Editing a nanobody against an Acidobacteriota protein

The target is a twin-arginine translocation signal domain-containing protein from an Acidobacteriota bacterium.

Target sequence: MQPITRRKFSQIISAAGLAGTALLETMYAEMQDAGGISLESVRSFLALSGTKVQDDQIVSVQASLERALDSMKRIRDRTVPQNREPAVIFRVRR

Starting nanobody, numbered sequentially: QVQLQESGGGLVQPGGSLRLSCAASGTRFRYRSMGWYRQAPGKERELVASITKYGDTEYAESVEGRFTISRDNVKNTLYLQMNSLKPEDTAMYYCRDAYYGSWGQGTQVTVSS

A model of the two together, with the target as the first chain:
């Protein structure tokens, strides 16, 4: 299966509207809390994209999505002023 | 909750080398995407180097080929090996989890004759 690019990931999330936004927030929270997204989130993404994969490809898809999320975060870090604290929503557990 | 401690900065001559360390505690370090950032006086903080939990690295164009980011998941430590240092590398250097946390005190690197 072809790796999922940052651009393709963003397109699928945007096309899914509120469901896509909710999934993206869940994935970011999972990256923050556990350092990786859950297989449930991988399956939710595949459902939004309409993509079927074999069971032995799920871990590969997980890695592709995590790399896409990391890439999006790096772009934000290069284009957003770094003098400010991270968004408050990542501190809700406080 | 997450504690990161930078060290290894100092004063060095142009062409010299330094190794920065970032000790992490209270976290599952091996699962974290990590980065080194720097801020020179009067400039915005910038991403210098990053490493994912898969070992994928990325560097700012200005440091490519001179700096190496690495991690030791047994010691929960992030490193930045800085070779061929130039005066423009002078800055306060910070380590950070890509998705979490506030900025710490950093470690100062000064490259001067």
């Amino acid at each position: 299966m072809q790796p999922i690019t940052r651009r393709k990931f963003s397109q699928i999330i945007s096309a899914a509207g509120l469901a896509g936004t909710a999934l993206l927030e869940t994935m970011y929270a999972e990256m923050q809390d556990a350092g990786g997204i859950s297989l449930e989130s991988v399956r939710s993404f595949l459902a939004l994209s309409g993509t079927k994969v074999q069971d032995d490809q799920i871990v590969s898809v997980q890695a592709s999505l995590e790399r896409a999320l990391d890439s999006m975060k790096r772009i934000r870090d290069r284009t957003v002023p770094q003098n400010r604290e991270p968004a408050v929503i990542f501190r809700v557990r406080r | 909750q997450v504690q990161l401690q930078e060290s290894g900065g100092g004063l060095v001559q142009p062409g010299g080398s330094l190794r920065l360390s970032c000790a992490a505690s209270g976290t599952r370090f091996r699962y974290r995407s990590m980065g080194w950032y720097r801020q020179a006086p009067g400039k915005e903080r910038e991403l210098v180097a990053s490493i994912t939990k898969y070992g994928d690295t990325e560097y700012a164009e200005s440091v490519e080929g001179r700096f190496t980011i690495s991690r030791d998941n047994v010691k929960n430590t992030l490193y930045l090996q800085m070779n061929s240092l130039k005066p423009e590398d002078t800055a306060m250097y910070y380590c950070r989890d890509a998705y979490y946390g506030s900025w710490g005190q950093g470690t100062q690197v000064t490259v001067s004759s």

All structures and effects on binding here are computed, not measured, and reflect how a structure prediction model judges the interface.

1. With A98I and Y100G in CDR3, predicted affinity rises. Ile98 keeps alanine's backbone hydrogen bond to target Lys73 and adds packing against it, while Gly100 gives up most of tyrosine's contact with target Gln32. The added nonpolar contact may explain the gain, but neither edit is tested alone. Both enter the parent sequence, the best design so far and the base for the next round.

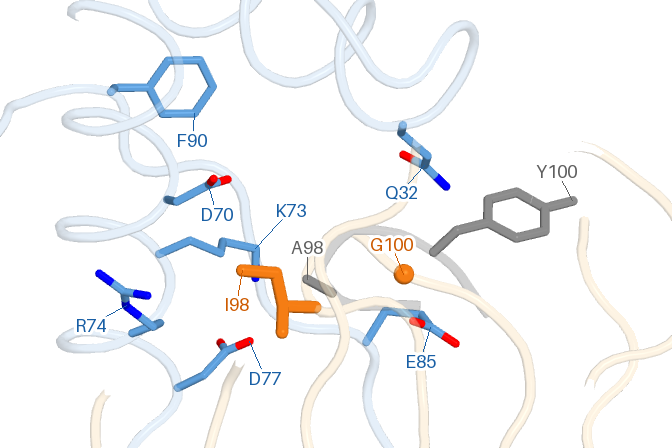
A98I and Y100G near target Gln32 and Lys73, with old side chains gray, new ones orange and target residues blue. In every panel, a dashed line is a polar contact in that particular model; only those that persist from model to model count as bonds in the text.

2. The pairing of E58Y in CDR2 and Y99W in CDR3 is predicted to be advantageous. Tyr58 still lies against target Arg74 but loses glutamate's salt bridges to Arg74 and Arg78. Trp99 retains the contacts with target Tyr28, Met31, Gln32 and Lys73 and a hydrogen bond to Asp70, trading two bonds to the target backbone and packing on Asp70 for packing on Leu69. The larger ring may fill this partly hydrophobic patch better. Both edits carry forward.

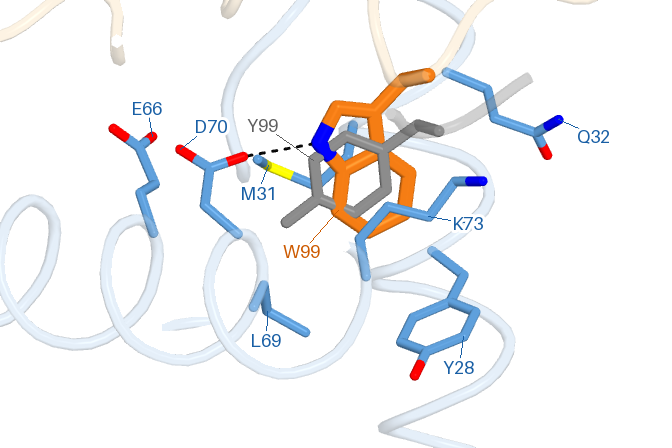
Y99W among target Tyr28, Met31, Gln32, Leu69, Asp70 and Lys73.

3. After S33L in CDR1, predicted affinity increases sharply. Serine's hydrogen bond to target Asp70 gives way to leucine packing, and the nanobody shifts. Framework Arg45 and Leu47 gain backbone-to-backbone hydrogen bonds with target Val80 and Arg78, while binder Tyr37 moves its bond from the side chain of target Asp77 to the backbone. Framework packing on Asp77 is lost, but the new pairing with the target loop probably outweighs that. Leu33 joins the parent sequence.

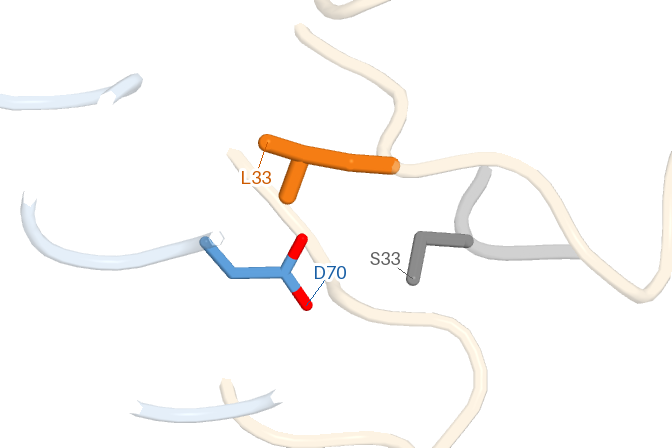
S33L beside target Asp70.

4. For T52P in CDR2 with R96L in CDR3, the predicted effect is strongly negative. Pro52 only grazes target Asp70, where threonine rests against it. Leu96 removes a like charge near target Lys73, but also the salt bridge to Asp77. Binder Lys53, Tyr54 and Asp56 each lose a polar contact, suggesting that proline disturbs CDR2, though either edit could contribute. Neither is kept.

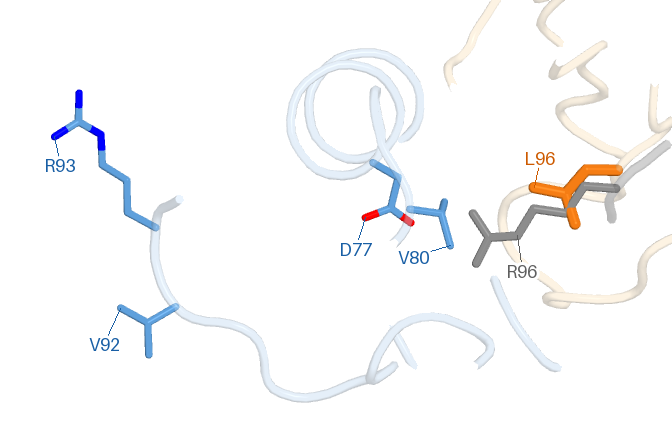
R96L near target Asp77 and Val80.

5. I98Y and W99Y go into CDR3, and predicted affinity falls steeply. Tyr98 reaches target Asp77 as well as Lys73, and Tyr99 recovers its bonds to the target backbone but stops packing against Leu69. The nanobody moves, gaining CDR1 contacts and losing the backbone pairing with target Arg78 and Val80, which may be the main cost. The parent sequence stands.

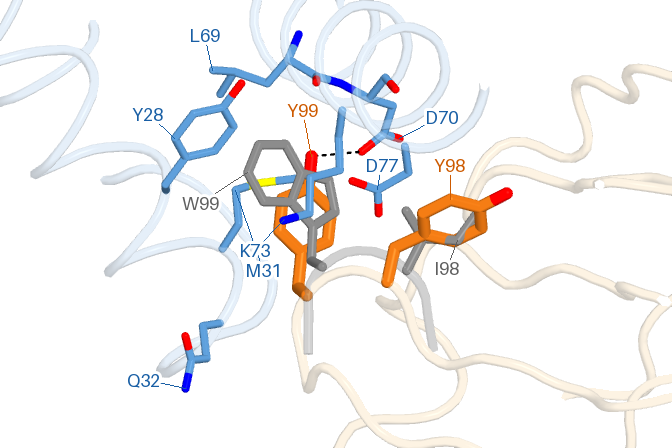
I98Y and W99Y with target Tyr28, Leu69, Asp70, Lys73 and Asp77.

6. K53R in CDR2 is predicted to be tolerated, with no clear change. Arginine reproduces lysine's salt bridge to target Glu66 and its hydrogen bond to the Gly35 backbone, so either long, positive side chain seems to serve. The parent sequence keeps lysine.

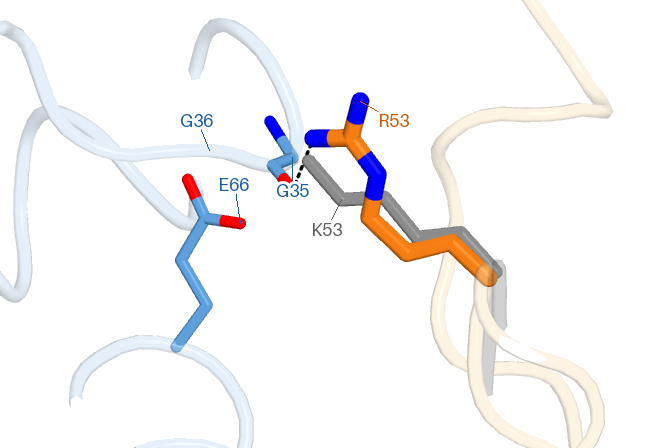
K53R beside target Gly35, Gly36 and Glu66.

7. Combining D56S in CDR2 with I98A in CDR3 is predicted to be severely damaging. In the parent sequence, Asp56 forms a salt bridge with target Arg67 and Ile98 leans on target Lys73. The variant cannot be placed reliably, so its contacts are unknown. Losing both the charge and the bulk is a plausible cause, and the edits are dropped.

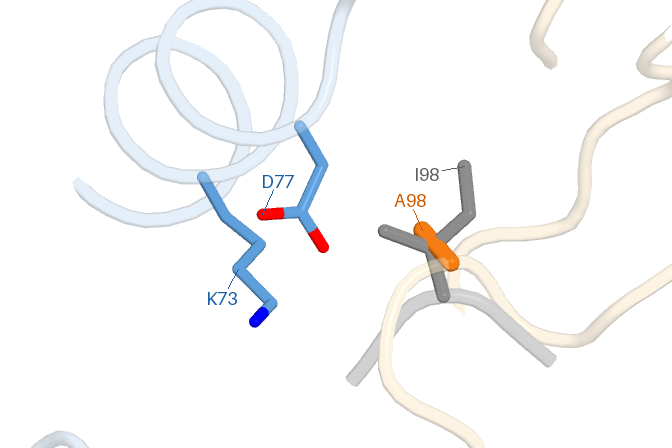
I98A near target Lys73 and Asp77, with the variant laid onto the parent sequence's pose.

8. With L33W in CDR1, predicted affinity decreases. Tryptophan extends beyond target Asp70 to Lys73 and Arg74, but binder Thr52 loses its own contact with Asp70. The ring may crowd a space that leucine fits, so Leu33 stays.

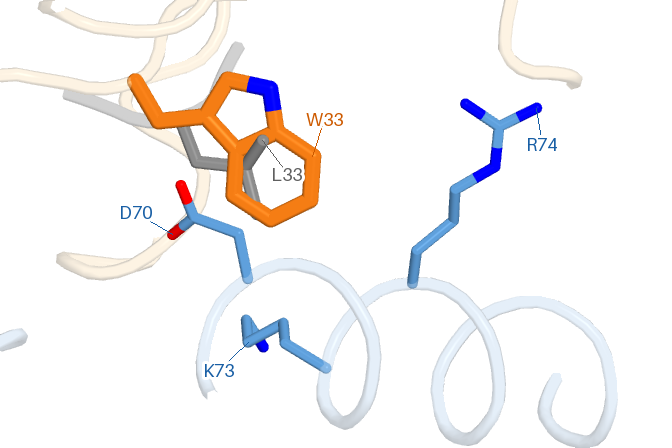
L33W against target Asp70, Lys73 and Arg74.

9. Y54G in CDR2 and I98F in CDR3 together have a large negative predicted effect. Glycine forfeits tyrosine's packing on target Ala63 and Arg67 and its hydrogen bond to Glu66. Phe98 spreads from target Lys73 to Arg74 and Asp77, which apparently either fails to compensate or adds a cost of its own. Both are discarded.

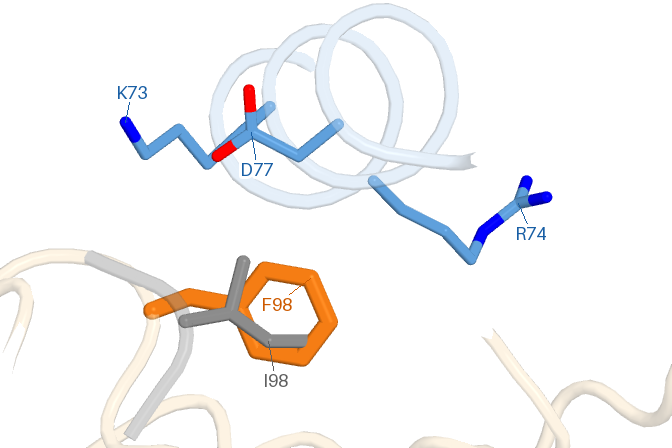
I98F with target Lys73, Arg74 and Asp77.

10. Y31N in CDR1 leaves predicted affinity about level. Tyrosine and asparagine both merely brush target Ala34 and Gly35, so there is probably little to lose at this edge of the interface. Tyr31 remains in the parent sequence.

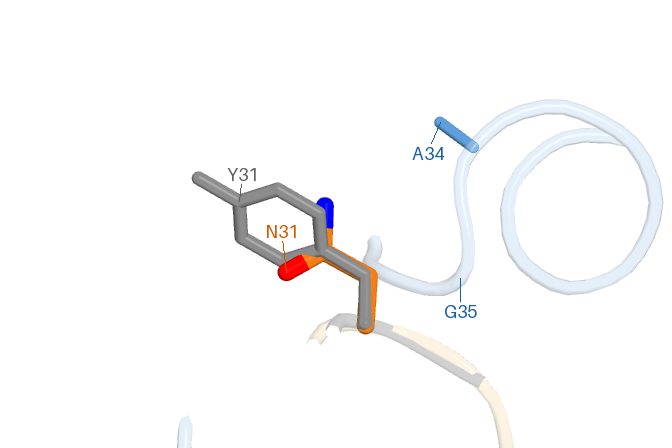
Y31N near target Ala34 and Gly35.

11. When Y31H in CDR1 accompanies D56G in CDR2, predicted affinity falls sharply. No dependable binding geometry emerges, and the pair is rejected. Binder position 31 makes little contact and accepts asparagine, so suspicion falls on removing the aspartate that pairs with target Arg67. Round 7 agrees, although Asp56 is not edited alone in either case.

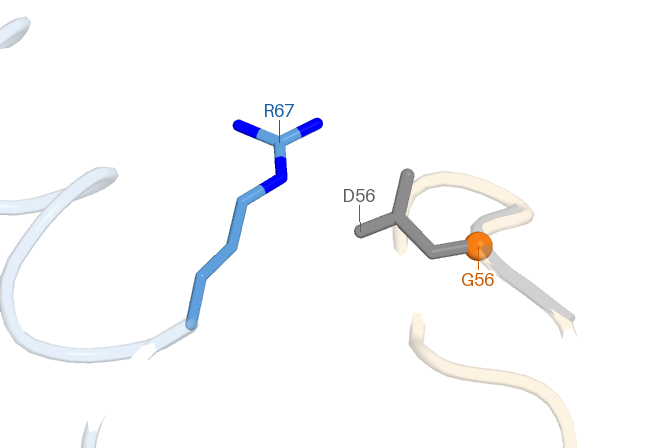
D56G beside target Arg67, with the variant laid onto the parent sequence's pose.

12. K53N in CDR2 is predicted to be damaging. The short, neutral asparagine holds neither the salt bridge to target Glu66 nor the bond to the Gly35 backbone. Set beside the arginine result, this suggests a need for reach and positive charge. Lysine is retained.

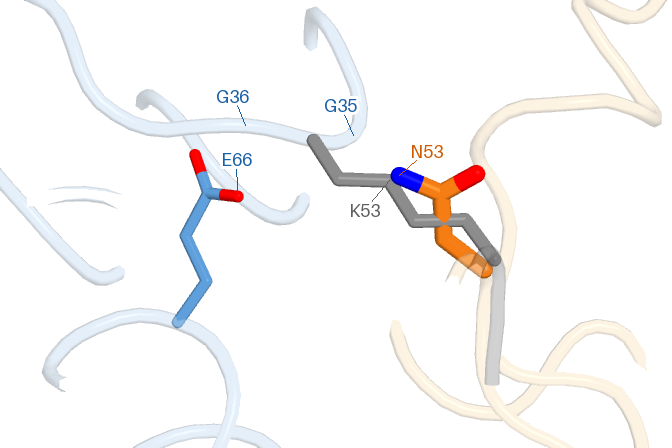
K53N with target Gly35, Gly36 and Glu66.

13. The predicted effect of K53F plus Y54W in CDR2 is negative. Phe53 makes no lasting contact in place of lysine's, and Trp54 keeps target Arg67 but loses Ala63 and Glu66. Binder Arg32 also loses its bond to the backbone of target Gln32. Aromatic bulk seems a poor substitute for these polar partners of Glu66, and neither edit carries forward.

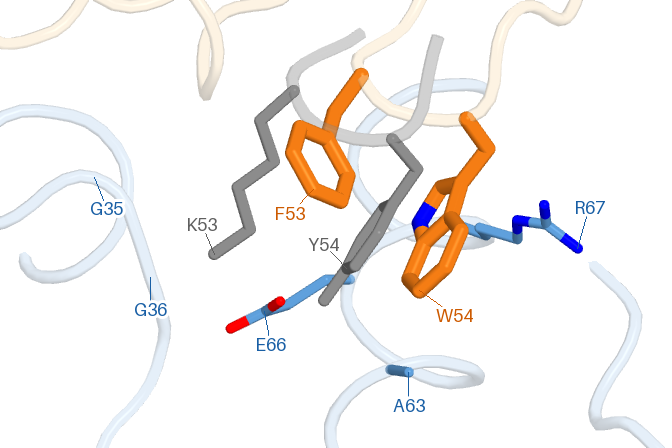
K53F and Y54W near target Gly35, Ala63, Glu66 and Arg67.

14. Y58N in CDR2 is predicted to be neutral. Asparagine rests on target Arg74 just as tyrosine does, so the ring appears dispensable. That hints, without proving it, that Trp99 matters more in round 2. The parent sequence is unchanged.

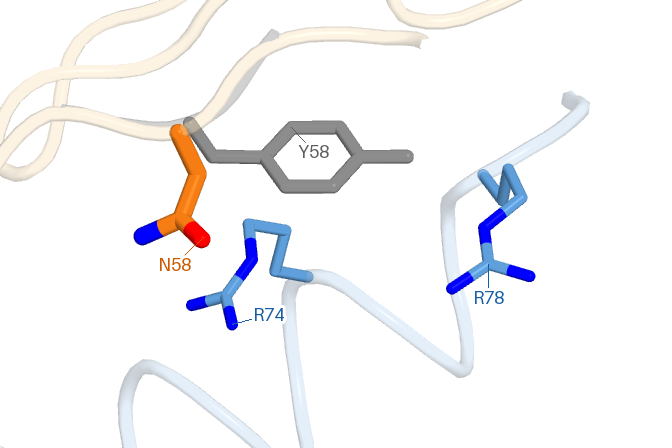
Y58N beside target Arg74 and Arg78.

15. With Y58W at the same position, predicted affinity holds steady. Tryptophan covers target Arg78 in addition to Arg74, yet the extra contact brings no evident benefit. This site seems indifferent to size, and tyrosine stays.

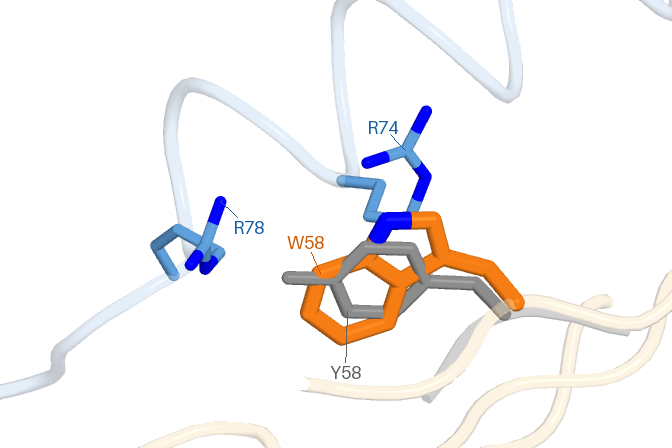
Y58W beside target Arg74 and Arg78.

16. S50L in CDR2 is predicted to be tolerated, without a gain. Leucine packs against target Arg74, which serine scarcely reaches. The contacts do not explain why this earns nothing, and the edit is not adopted.

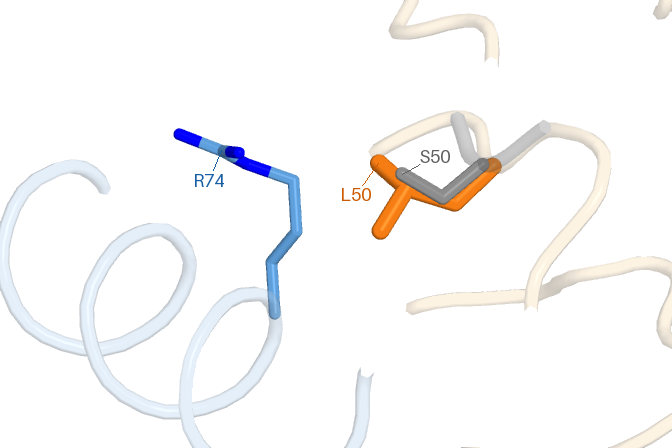
S50L next to target Arg74.

17. Y54M in CDR2 comes with I98V in CDR3, and predicted affinity decreases. Met54 keeps contact with target Arg67 but loses Ala63 and the hydrogen bond to Glu66. Val98 still touches target Lys73, making the missing tyrosine the likelier cause, though the edits are not separated. Both are set aside.

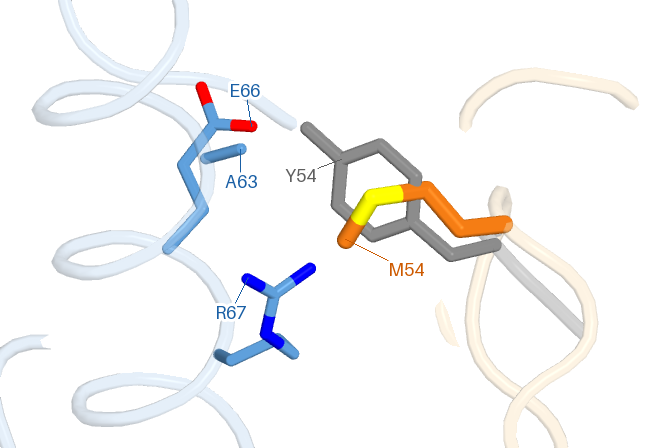
Y54M with target Ala63, Glu66 and Arg67.

18. S102W in CDR3 has essentially no predicted effect. Neither side chain makes a persistent contact with the target, which probably explains the indifference. Serine stays.

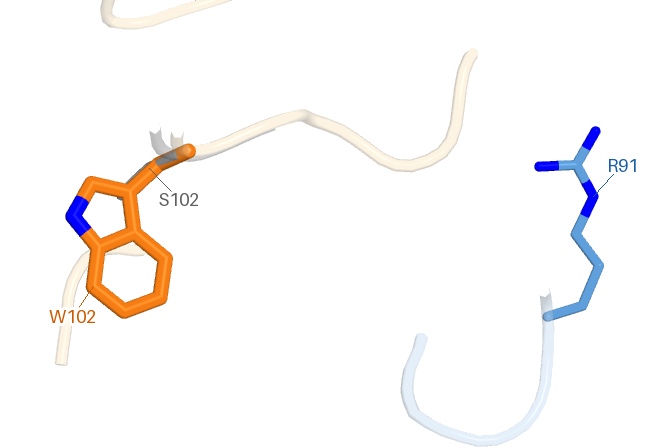
S102W with target Arg91.

19. L33D in CDR1 with S50G in CDR2 is predicted to be highly damaging. Asp33 replaces leucine's packing with a negative charge beside target Asp70, and Gly50 loses serine's faint touch on target Arg74. Binder Tyr37 and Leu47 also lose their bonds to the backbone of target Asp77 and Arg78. Charge repulsion plausibly unsettles the interface, although glycine may contribute. Neither edit is kept.

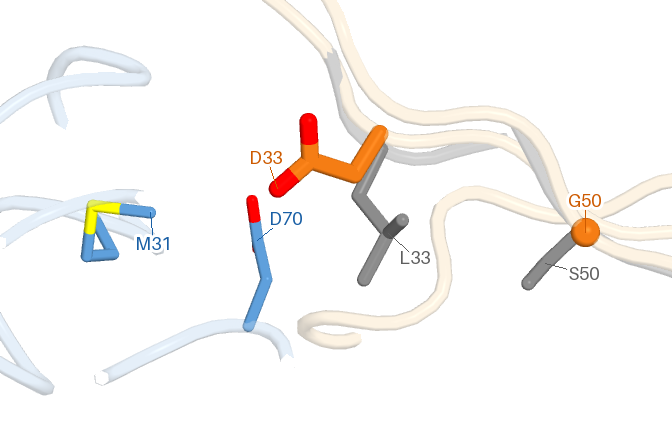
L33D and S50G with target Met31 and Asp70, the old binder laid onto the new pose.

The best design is the parent sequence from round 3, carrying S33L, E58Y, A98I, Y99W and Y100G. Its predicted binding is far better than that of the starting nanobody, and its interface is modelled with confidence.

Final sequence: QVQLQESGGGLVQPGGSLRLSCAASGTRFRYRLMGWYRQAPGKERELVASITKYGDTYYAESVEGRFTISRDNVKNTLYLQMNSLKPEDTAMYYCRDIWGGSWGQGTQVTVSS

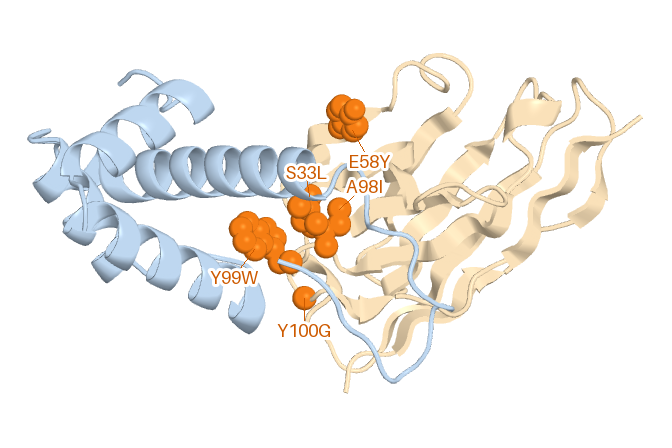
The whole final complex, with the target pale blue, the binder pale orange and side chains that differ from the start as orange spheres.

Against this target, the predictions favor nonpolar packing of the appropriate size around target Leu69, Asp70 and Lys73. On the binder, that means leucine at 33, the only edit to give a predicted gain on its own, with isoleucine at 98 and tryptophan at 99. They also favor an orientation in which framework Arg45 and Leu47 pair with the backbone of target Val80 and Arg78.

In CDR2, the preference is for matched charges and polar contacts: lysine or arginine at 53 and tyrosine at 54 for target Glu66, and probably aspartate at 56 for target Arg67. Binder Thr52 and Arg96 look worth keeping, though they are only tested together. Binder positions 31, 50, 58 and 102 accept the single edits tried without predicted benefit.

The predictions disfavor tryptophan at binder position 33 and neutral residues at 53. On the weaker evidence of paired edits, they also argue against a negative charge at 33, proline at 52, aromatic rings at 98 and replacing Tyr54 or Asp56.